Researcher: The target is a nucleotide-binding universal stress protein of the UspA family from Silvimonas, possibly just one domain. The site combines a strand, running from Val137 to Val140, with nearby helices and a loop bearing Leu121 and Phe122.

Target sequence: MSTILVPVDGSAAAMHAMQFAARLALHDSSLKLQLLNVQSPTLAGSLLEGIGSTVPLHQIMREQGEAVLEPYVKELTGRGIPFDAQVRNGRAADVICNHARSHNALRIVMGTAGTPASNYLFGSVAYAVVAESPVPVTLVK

Starting minibinder: GKKEVVLDIQFDPDDPNVATVYKITLEEGKEDLKNSVPIIIGGELYYKRLDDPNQLFLPIEVEEN

Predicted complex (target, then binder):
């Protein structure tokens, strides 16, 4: 099976991107989706301090990433789309592009806007992914 | 000298919310901004050529020594 990498961050644009990739997989049984959420160590560290927890940082980041993935996993499972889901840690564009390279992704399908103040074509993560990607990048609003 | 960053892009003909970027190249600057419209990408100013809907470009200057 060929893999479409779908980075998600919980935004509406990420949901639209996942839905676009799912439509591709519905029309091509050789395709499988890989959902990817990237957690920032700095943000997770701030949350750990705020709750006063002794829980390791990796567990917090995994739990936060799984929470982001949940609505996407629910929809793909309900539609019977073949997929995997993974949480990774680091700089989003680096992790996304390295993941696409190491897993021989056919393409990346991702949202273009992560915030209301985003540019009308690319957000900053999407721009960095486009610049660094080893494969074509499909951007969805 | 004068260079430009060029993005080969395909806008989806059936869905205005979808586009695919196939590659980015560094090319010699063509210097004709009169036939282009400005577009902002990731906080950076790019240009779309009026006569080539599948390219965006960013003029840059490279100092020669």
């Amino acid at each position: 099976m060929s893999t479409i990498l779908v980075p998600v961050d919980g935004s509406a644009a990420a949901m639209h991107a996942m839905q676009f990739a799912a439509r591709l997989a519905l029309h091509d049984s050789s395709l499988k989706l890989q959902l990817l959420n990237v957690q920032s160590p700095t943000l997770a560290g701030s949350l750990l301090e705020g709750i006063g927890s002794t829980v390791p940082l990796h567990q917090i980041m995994r739990e936060q990433g799984e929470a982001v993935l949940e609505p996407y996993v629910k929809e793909l499972t309900g539609r019977g789309i073949p997929f995997d889901a993974q949480v990774r840690n680091g700089r989003a564009a680096d992790v996304i592009c390295n993941h696409a390279r190491s897993h021989n992704a056919l393409r990346i399908v991702m949202g273009t806007a992560g915030t209301p103040a985003s540019n009308y074509l690319f957000g900053s993560v999407a721009y960095a992914v486009v610049a660094e990607s080893p494969v074509p990048v499909t951007l969805v609003k | 000298g004068k260079k430009e960053v060029v993005l080969d892009i395909q806008f989806d003909p059936d869905d205005p919310n979808v586009a695919t970027v196939y590659k980015i190249t560094l090319e010699e600057g063509k210097e004709d901004l009169k036939n282009s419209v400005p577009i902002i990408i990731g906080g950076e100013l790019y240009y779309k050529r009026l006569d080539d809907p599948n390219q965006l470009f960013l003029p840059i200057e490279v100092e020669e020594n």

Modeller: The binder's second strand pairs with that target strand through backbone hydrogen bonds. All structures and outcomes here are computed, and none is measured.

Researcher: What does the first mutation, V18T, do?

Modeller: Computed binding goes down. Val18, on the binder's second strand, rests against the target's Phe20 and Val140, whereas the variant has no reliable placement. Threonine has a similar shape, but its hydroxyl probably suits that greasy patch poorly.

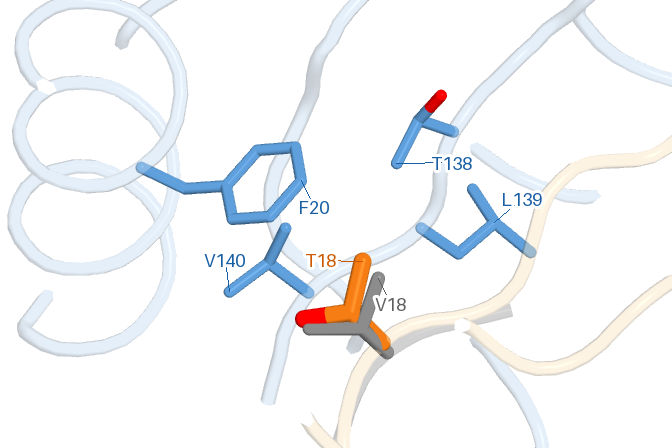
V18T beside the target's Phe20 and Val140, with the old side chain gray, the new one orange and target residues blue. These views use one predicted model apiece and draw its polar contacts as dashes; the text follows the consensus of the predictions, so the two can differ.

Researcher: And V18E/Y22W/I41A?

Modeller: It is predicted to bind more weakly, with no dependable pose. Position 18 gains a charge, the ring against the target's Pro136 grows, and binder Ile41 loses the bulk that met the target's Leu121 and Phe122. Any of these could be responsible.

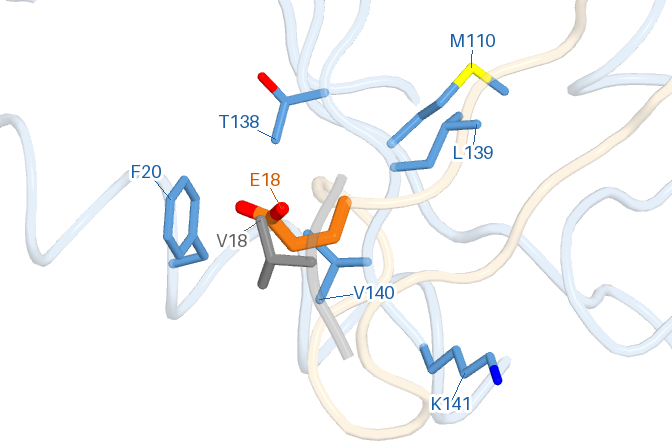
V18E overlaid on the earlier pose, near the target's Phe20 and Val140.

Researcher: What about N17Q/V21S/G43H?

Modeller: Predicted binding falls, and the docking is uncertain. Binder Asn17 hydrogen-bonds to the target's Lys141 backbone, Val21 meets the target's Val130, and loop residue Gly43 grazes the target's Asn119. Losing valine's nonpolar contact is a plausible cause, though not isolated.

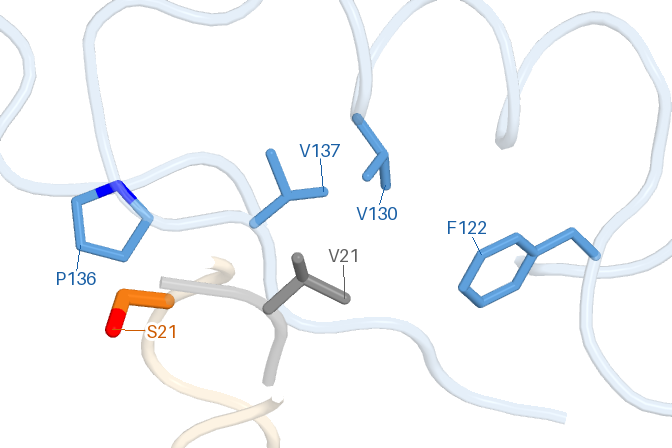
V21S overlaid on the earlier pose, near the target's Phe122 and Val130.

Researcher: How does L7Y/T20E/I41L fare?

Modeller: Computed binding drops, without a trustworthy pose. The binder's Leu7 and Ile41 both lean on the target's Phe122, and its Thr20 hydrogen-bonds to the target's Thr138. Reshaping either contact could hurt.

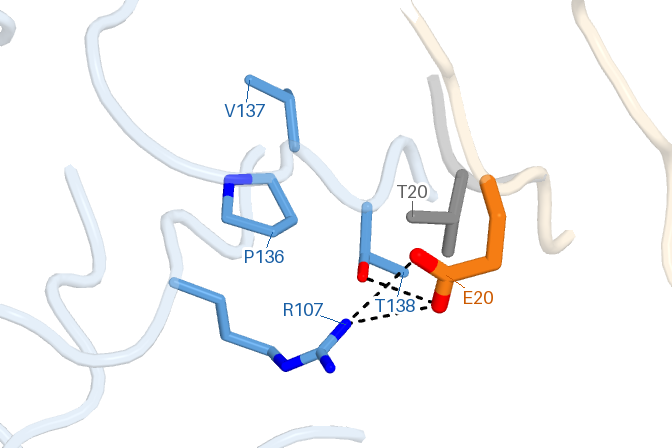
T20E near the target's Arg107 and Thr138.

Researcher: What happens with Y22N alone?

Modeller: Predicted binding is about the same. Binder Tyr22 lies against the target's Pro136, which asparagine only brushes, so the ring appears dispensable.

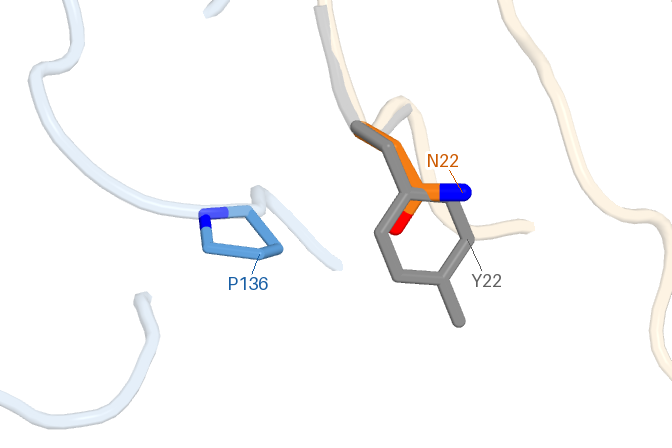
Y22N beside the target's Pro136.

Researcher: And F11L/T20I/Y46F?

Modeller: This variant is predicted to bind more weakly and cannot be placed reliably. It removes the binder hydroxyls at 20 and 46, where hydrogen bonds reach the target's Thr138 and Tyr127. That may matter, but binder Phe11, which has no steady contact, changes too.

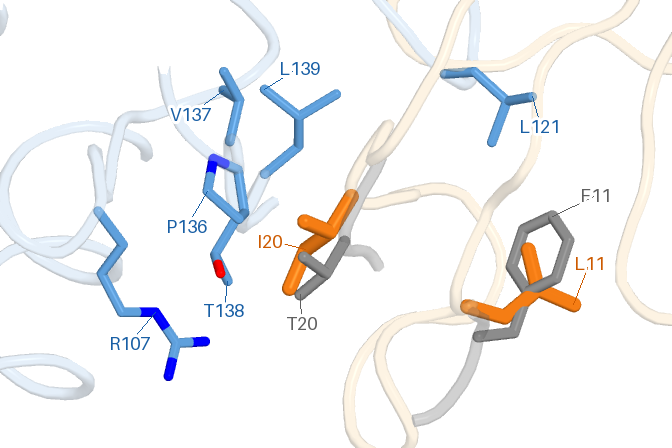
T20I and F11L overlaid on the earlier pose, with the target's Thr138 and Leu121.

Researcher: What does D15Q do?

Modeller: Computed binding goes down, and the pose becomes uncertain. Asp15, in a binder loop, only grazes the target's Arg23. Its negative charge may still attract the arginine, or its side chain may help shape the loop.

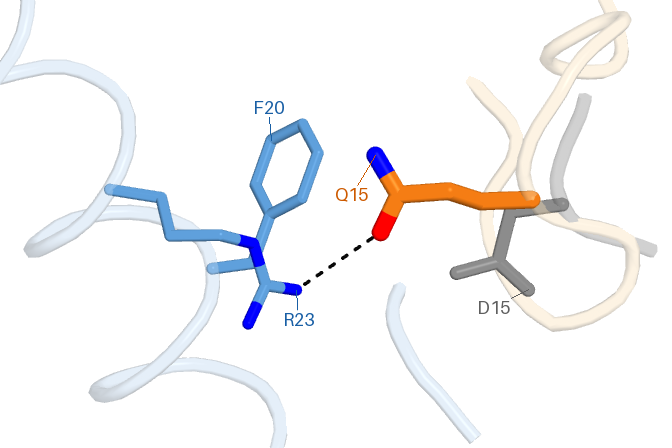
D15Q near the target's Phe20 and Arg23.

Researcher: And D15I, at the same position?

Modeller: Predicted binding weakens again, with no settled pose. Neither a neutral polar group nor a hydrophobic one stands in for aspartate, which fits both explanations.

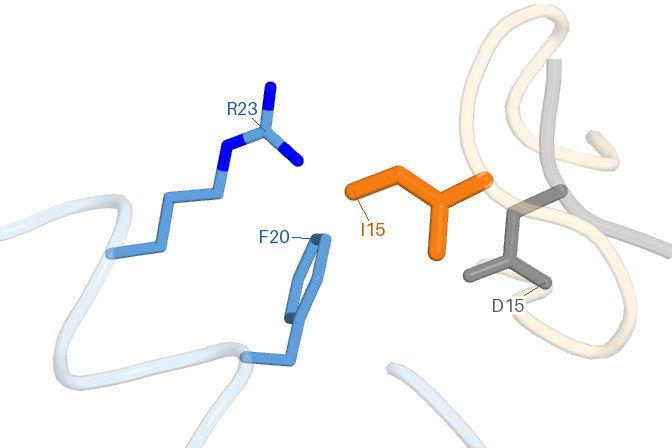
D15I near the target's Phe20 and Arg23.

Researcher: What about V18L?

Modeller: Computed binding declines, and the placement is unreliable. Leucine stays nonpolar but is longer and branches farther from the backbone, so the target's Phe20 and Val140 patch probably selects for shape as well.

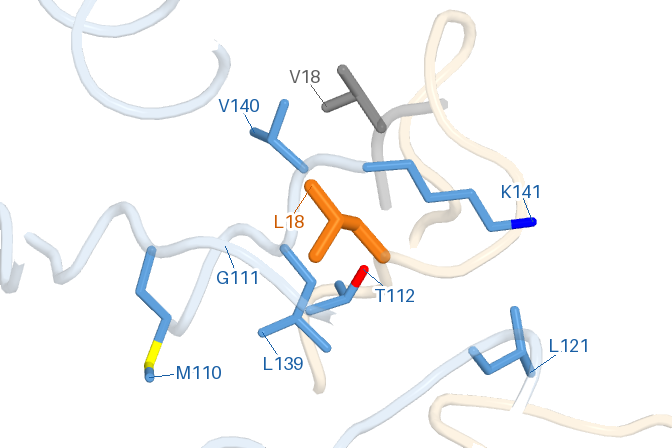
V18L overlaid on the earlier pose, near the target's Leu139 and Val140.

Researcher: How about V18T/P38A/I40V?

Modeller: It is predicted to bind more weakly, again without a firm pose. On the binder's third strand, Pro38 has no steady contact and Ile40 skims the target's Tyr120 and Leu121. Changing them does not rescue V18T.

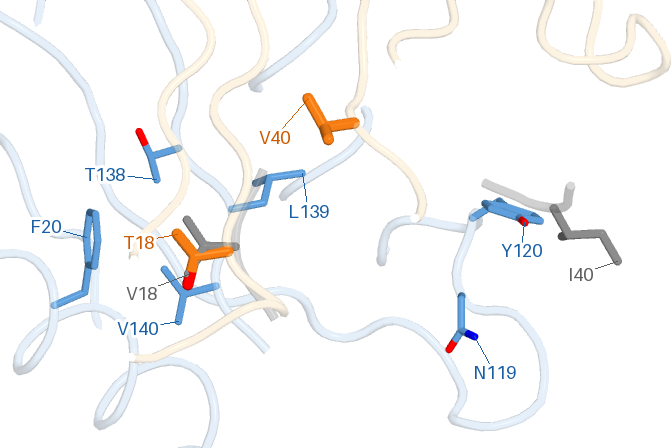
V18T and I40V with the target's Phe20, Tyr120 and Val140.

Researcher: What does G29A do?

Modeller: Computed binding goes up sharply, making this the current lead. Position 29, in the binder's helix, has no steady target contact before or after. Alanine favors helices more than glycine does, so it may steady the fold, though the contacts cannot establish that.

The interface also shifts. The binder's Ile9 and Phe11 now meet the target's Phe122 and Leu121, respectively, and its Lys23 hydrogen-bonds to the target's Ala131 backbone. Binder Ile24 leaves the target's Val130 and Ala131, and binder Thr20 loses its packing against Thr138.

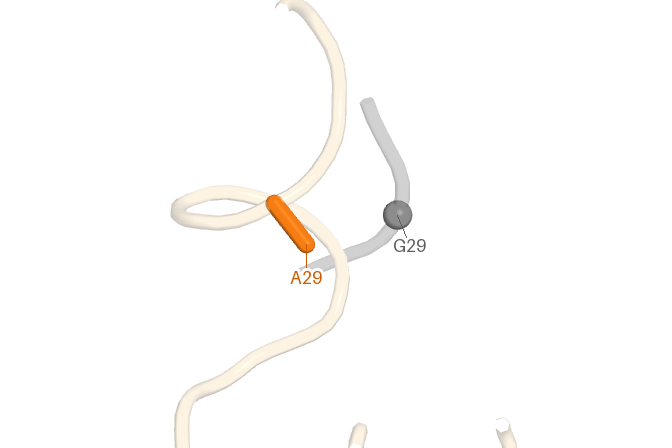
G29A, with the old binder overlaid on the new pose and no target residue close enough to draw.

Researcher: With Ala29 carried forward, what about V18I/V21F/L56I?

Modeller: Predicted binding is weaker than the current lead's. Binder Ile18 keeps valine's contacts, Phe21 additionally reaches the target's Leu139, and position 56 loses a faint touch on the target's Leu121. Meanwhile, binder Ile9 leaves the target's Phe122, and binder Gly42 loses its backbone bond to the target's Asn119. The added bulk may displace that loop.

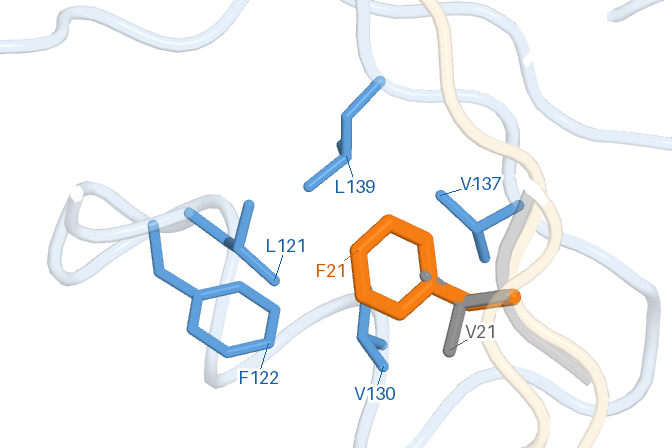
V21F among the target's Phe122, Val130 and Leu139.

Researcher: And N17D/A19F/P59K?

Modeller: It is predicted to bind more tightly and becomes the current lead. Binder Ala19 offered only backbone bonding to the target's Leu139. Phenylalanine keeps that and nestles among the target's Thr112, Leu121, Phe122 and Leu139, a largely hydrophobic pocket.

Binder Asp17 retains the contacts with the target's Lys141, whose charge it may complement, and binder Thr20 packs against Thr138 again. Position 59 has no steady contact either way. The ring is the likeliest contributor, but the mutations arrive together.

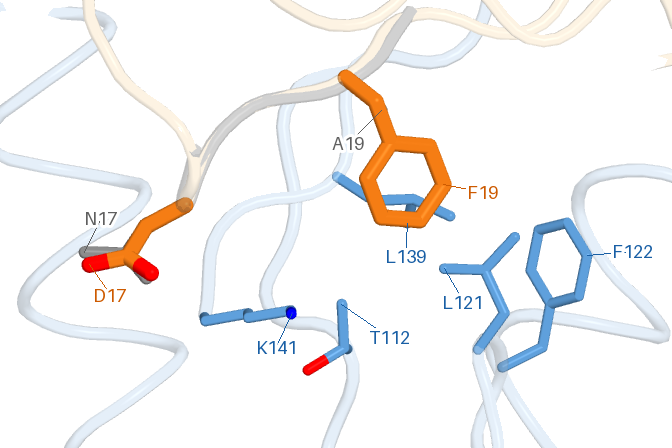
A19F and N17D with the target's Thr112, Leu121, Phe122, Leu139 and Lys141.

Researcher: Keeping those three, what does T20E/Y46D/V62T do?

Modeller: Computed binding falls steeply. Binder Glu20 turns a hydrogen bond with the target's Arg107 into a salt bridge and still holds Thr138. However, binder Tyr46 lay against the target's Leu121, and aspartate loses that contact, while position 62 loses a light touch on the target's Ala131. The lost nonpolar contact may outweigh the salt bridge.

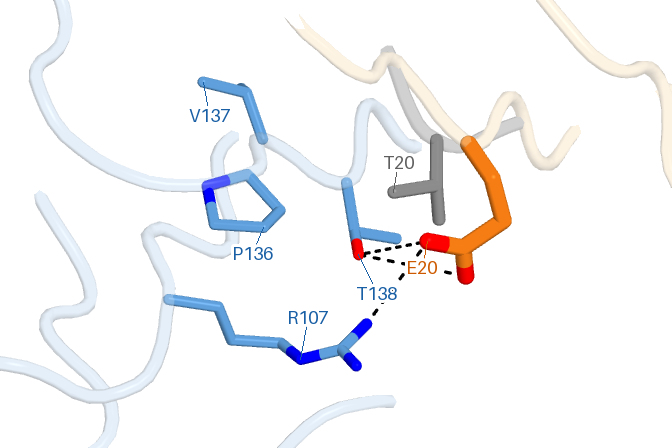
T20E beside the target's Arg107 and Thr138.

Researcher: What about F19A/Y22R/E44R?

Modeller: Predicted binding goes down. Binder Ala19 keeps its backbone bond but vacates the pocket, and Thr20 packs less against the target's Thr138. Binder Arg22 still meets the target's Pro136, while the binder's Arg44 and Ile60 gain contact with the target's Tyr127. This supports a role for Phe19 without isolating it.

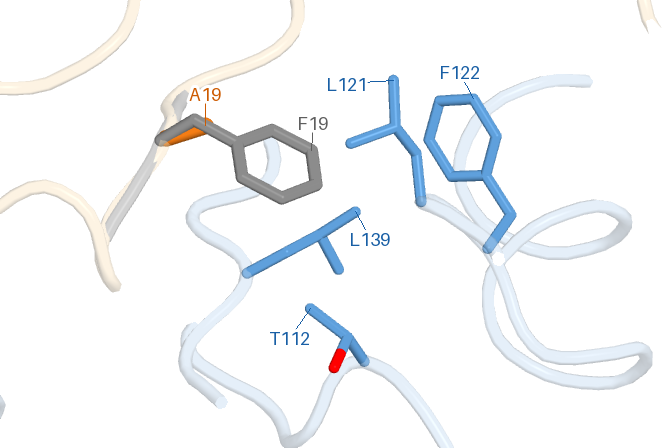
F19A among the target's Thr112, Leu121, Phe122 and Leu139.

Researcher: And P16Q?

Modeller: Computed binding holds about level. Both residues only brush the target's Lys141 from this binder loop, so the current lead stays.

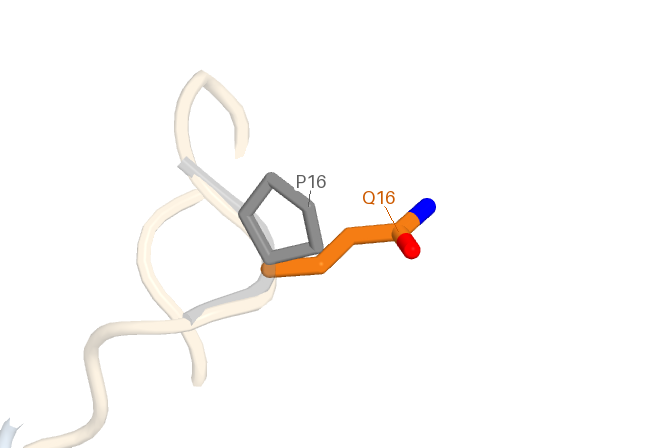
P16Q, with no target residue close enough to draw.

Researcher: How does F11E/F19W/K23V fare?

Modeller: It is predicted to bind more weakly. Binder Glu11 loses the target's Leu121, while Trp19 keeps only Leu121 among its packing partners, perhaps being too large for the pocket. Binder Val23 cannot make lysine's hydrogen bonds to the backbone of the target's Ala131 and Ser133. Each loss could contribute.

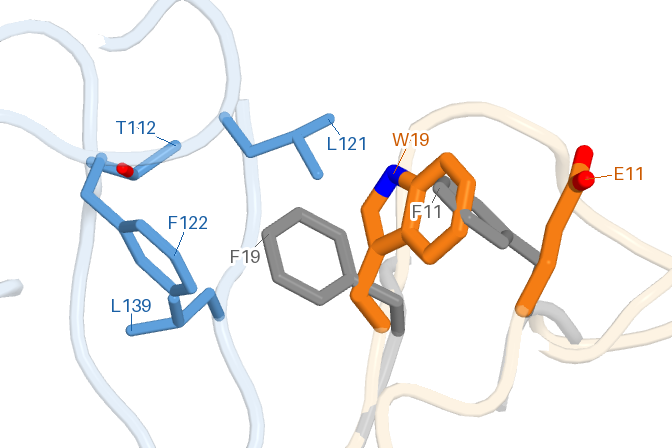
F19W and F11E with the target's Thr112, Leu121, Phe122 and Leu139.

Researcher: What about E44T?

Modeller: Predicted binding is essentially unchanged, and the mutation is not kept. Glu44, on the binder's fourth strand, only skims the target's Tyr127. Threonine loses that touch, while binder Ile60 picks up contact with the same ring.

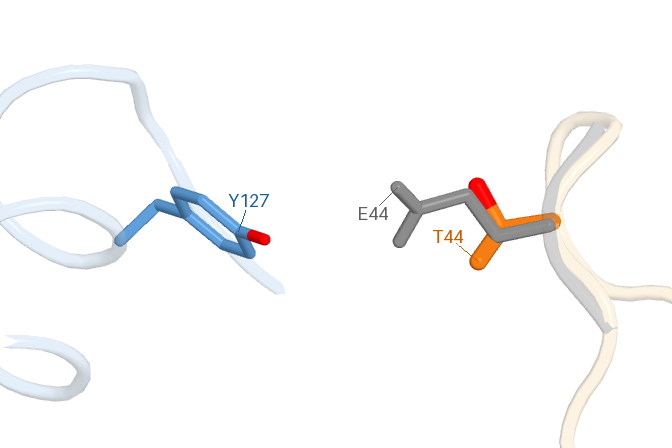
E44T near the target's Tyr127.

Researcher: And D15P?

Modeller: Computed binding goes down. Proline loses the faint contact with the target's Arg23 and restricts the binder's backbone. As with glutamine and isoleucine, either charge or loop shape could explain it.

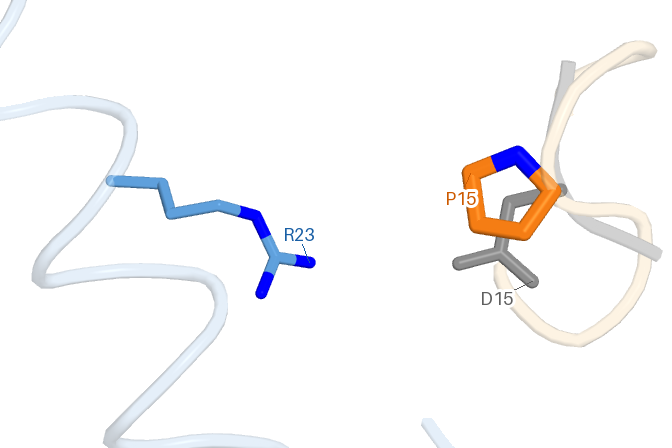
D15P near the target's Arg23.

Researcher: Which design is best overall?

Modeller: The one carrying N17D/A19F/G29A/P59K. It is predicted to bind far more tightly than the start, with a confidently modelled interface.

Final sequence: GKKEVVLDIQFDPDDPDVFTVYKITLEEAKEDLKNSVPIIIGGELYYKRLDDPNQLFLKIEVEEN

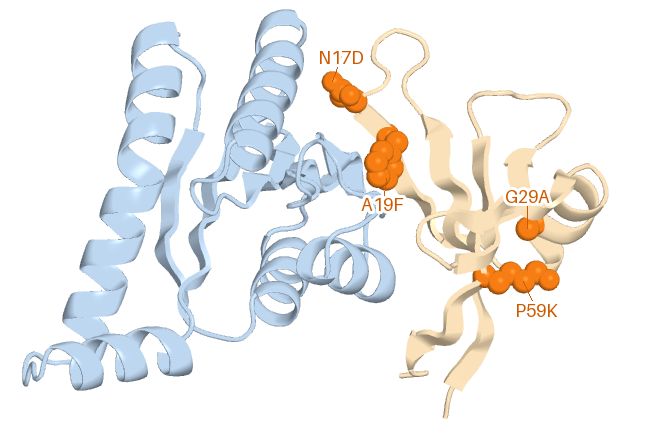
The final complex, with the target pale blue, the binder pale orange and the side chains that differ from the start as orange spheres.

Researcher: What does this target want from a binder?

Modeller: The predictions favor backbone pairing from binder positions 17, 19 and 21 to the target's Lys141, Leu139 and Val137, flanked by well-fitted nonpolar side chains. That means valine at 18 against the target's Phe20 and Val140, and probably phenylalanine at 19 and valine at 21. The binder's Ile9, Phe11 and Tyr46 cover the target loop around Leu121, while its Thr20 and Lys23 supply hydrogen bonds.

They also favor aspartate at binder position 15 and alanine in the helix at 29, despite little or no direct contact. Positions 16, 22 and 44 tolerate the single swaps tried. Avoid threonine or leucine at 18 and, on less direct evidence, larger side chains at 19 and 21 or charges in place of the rings at 11 and 46.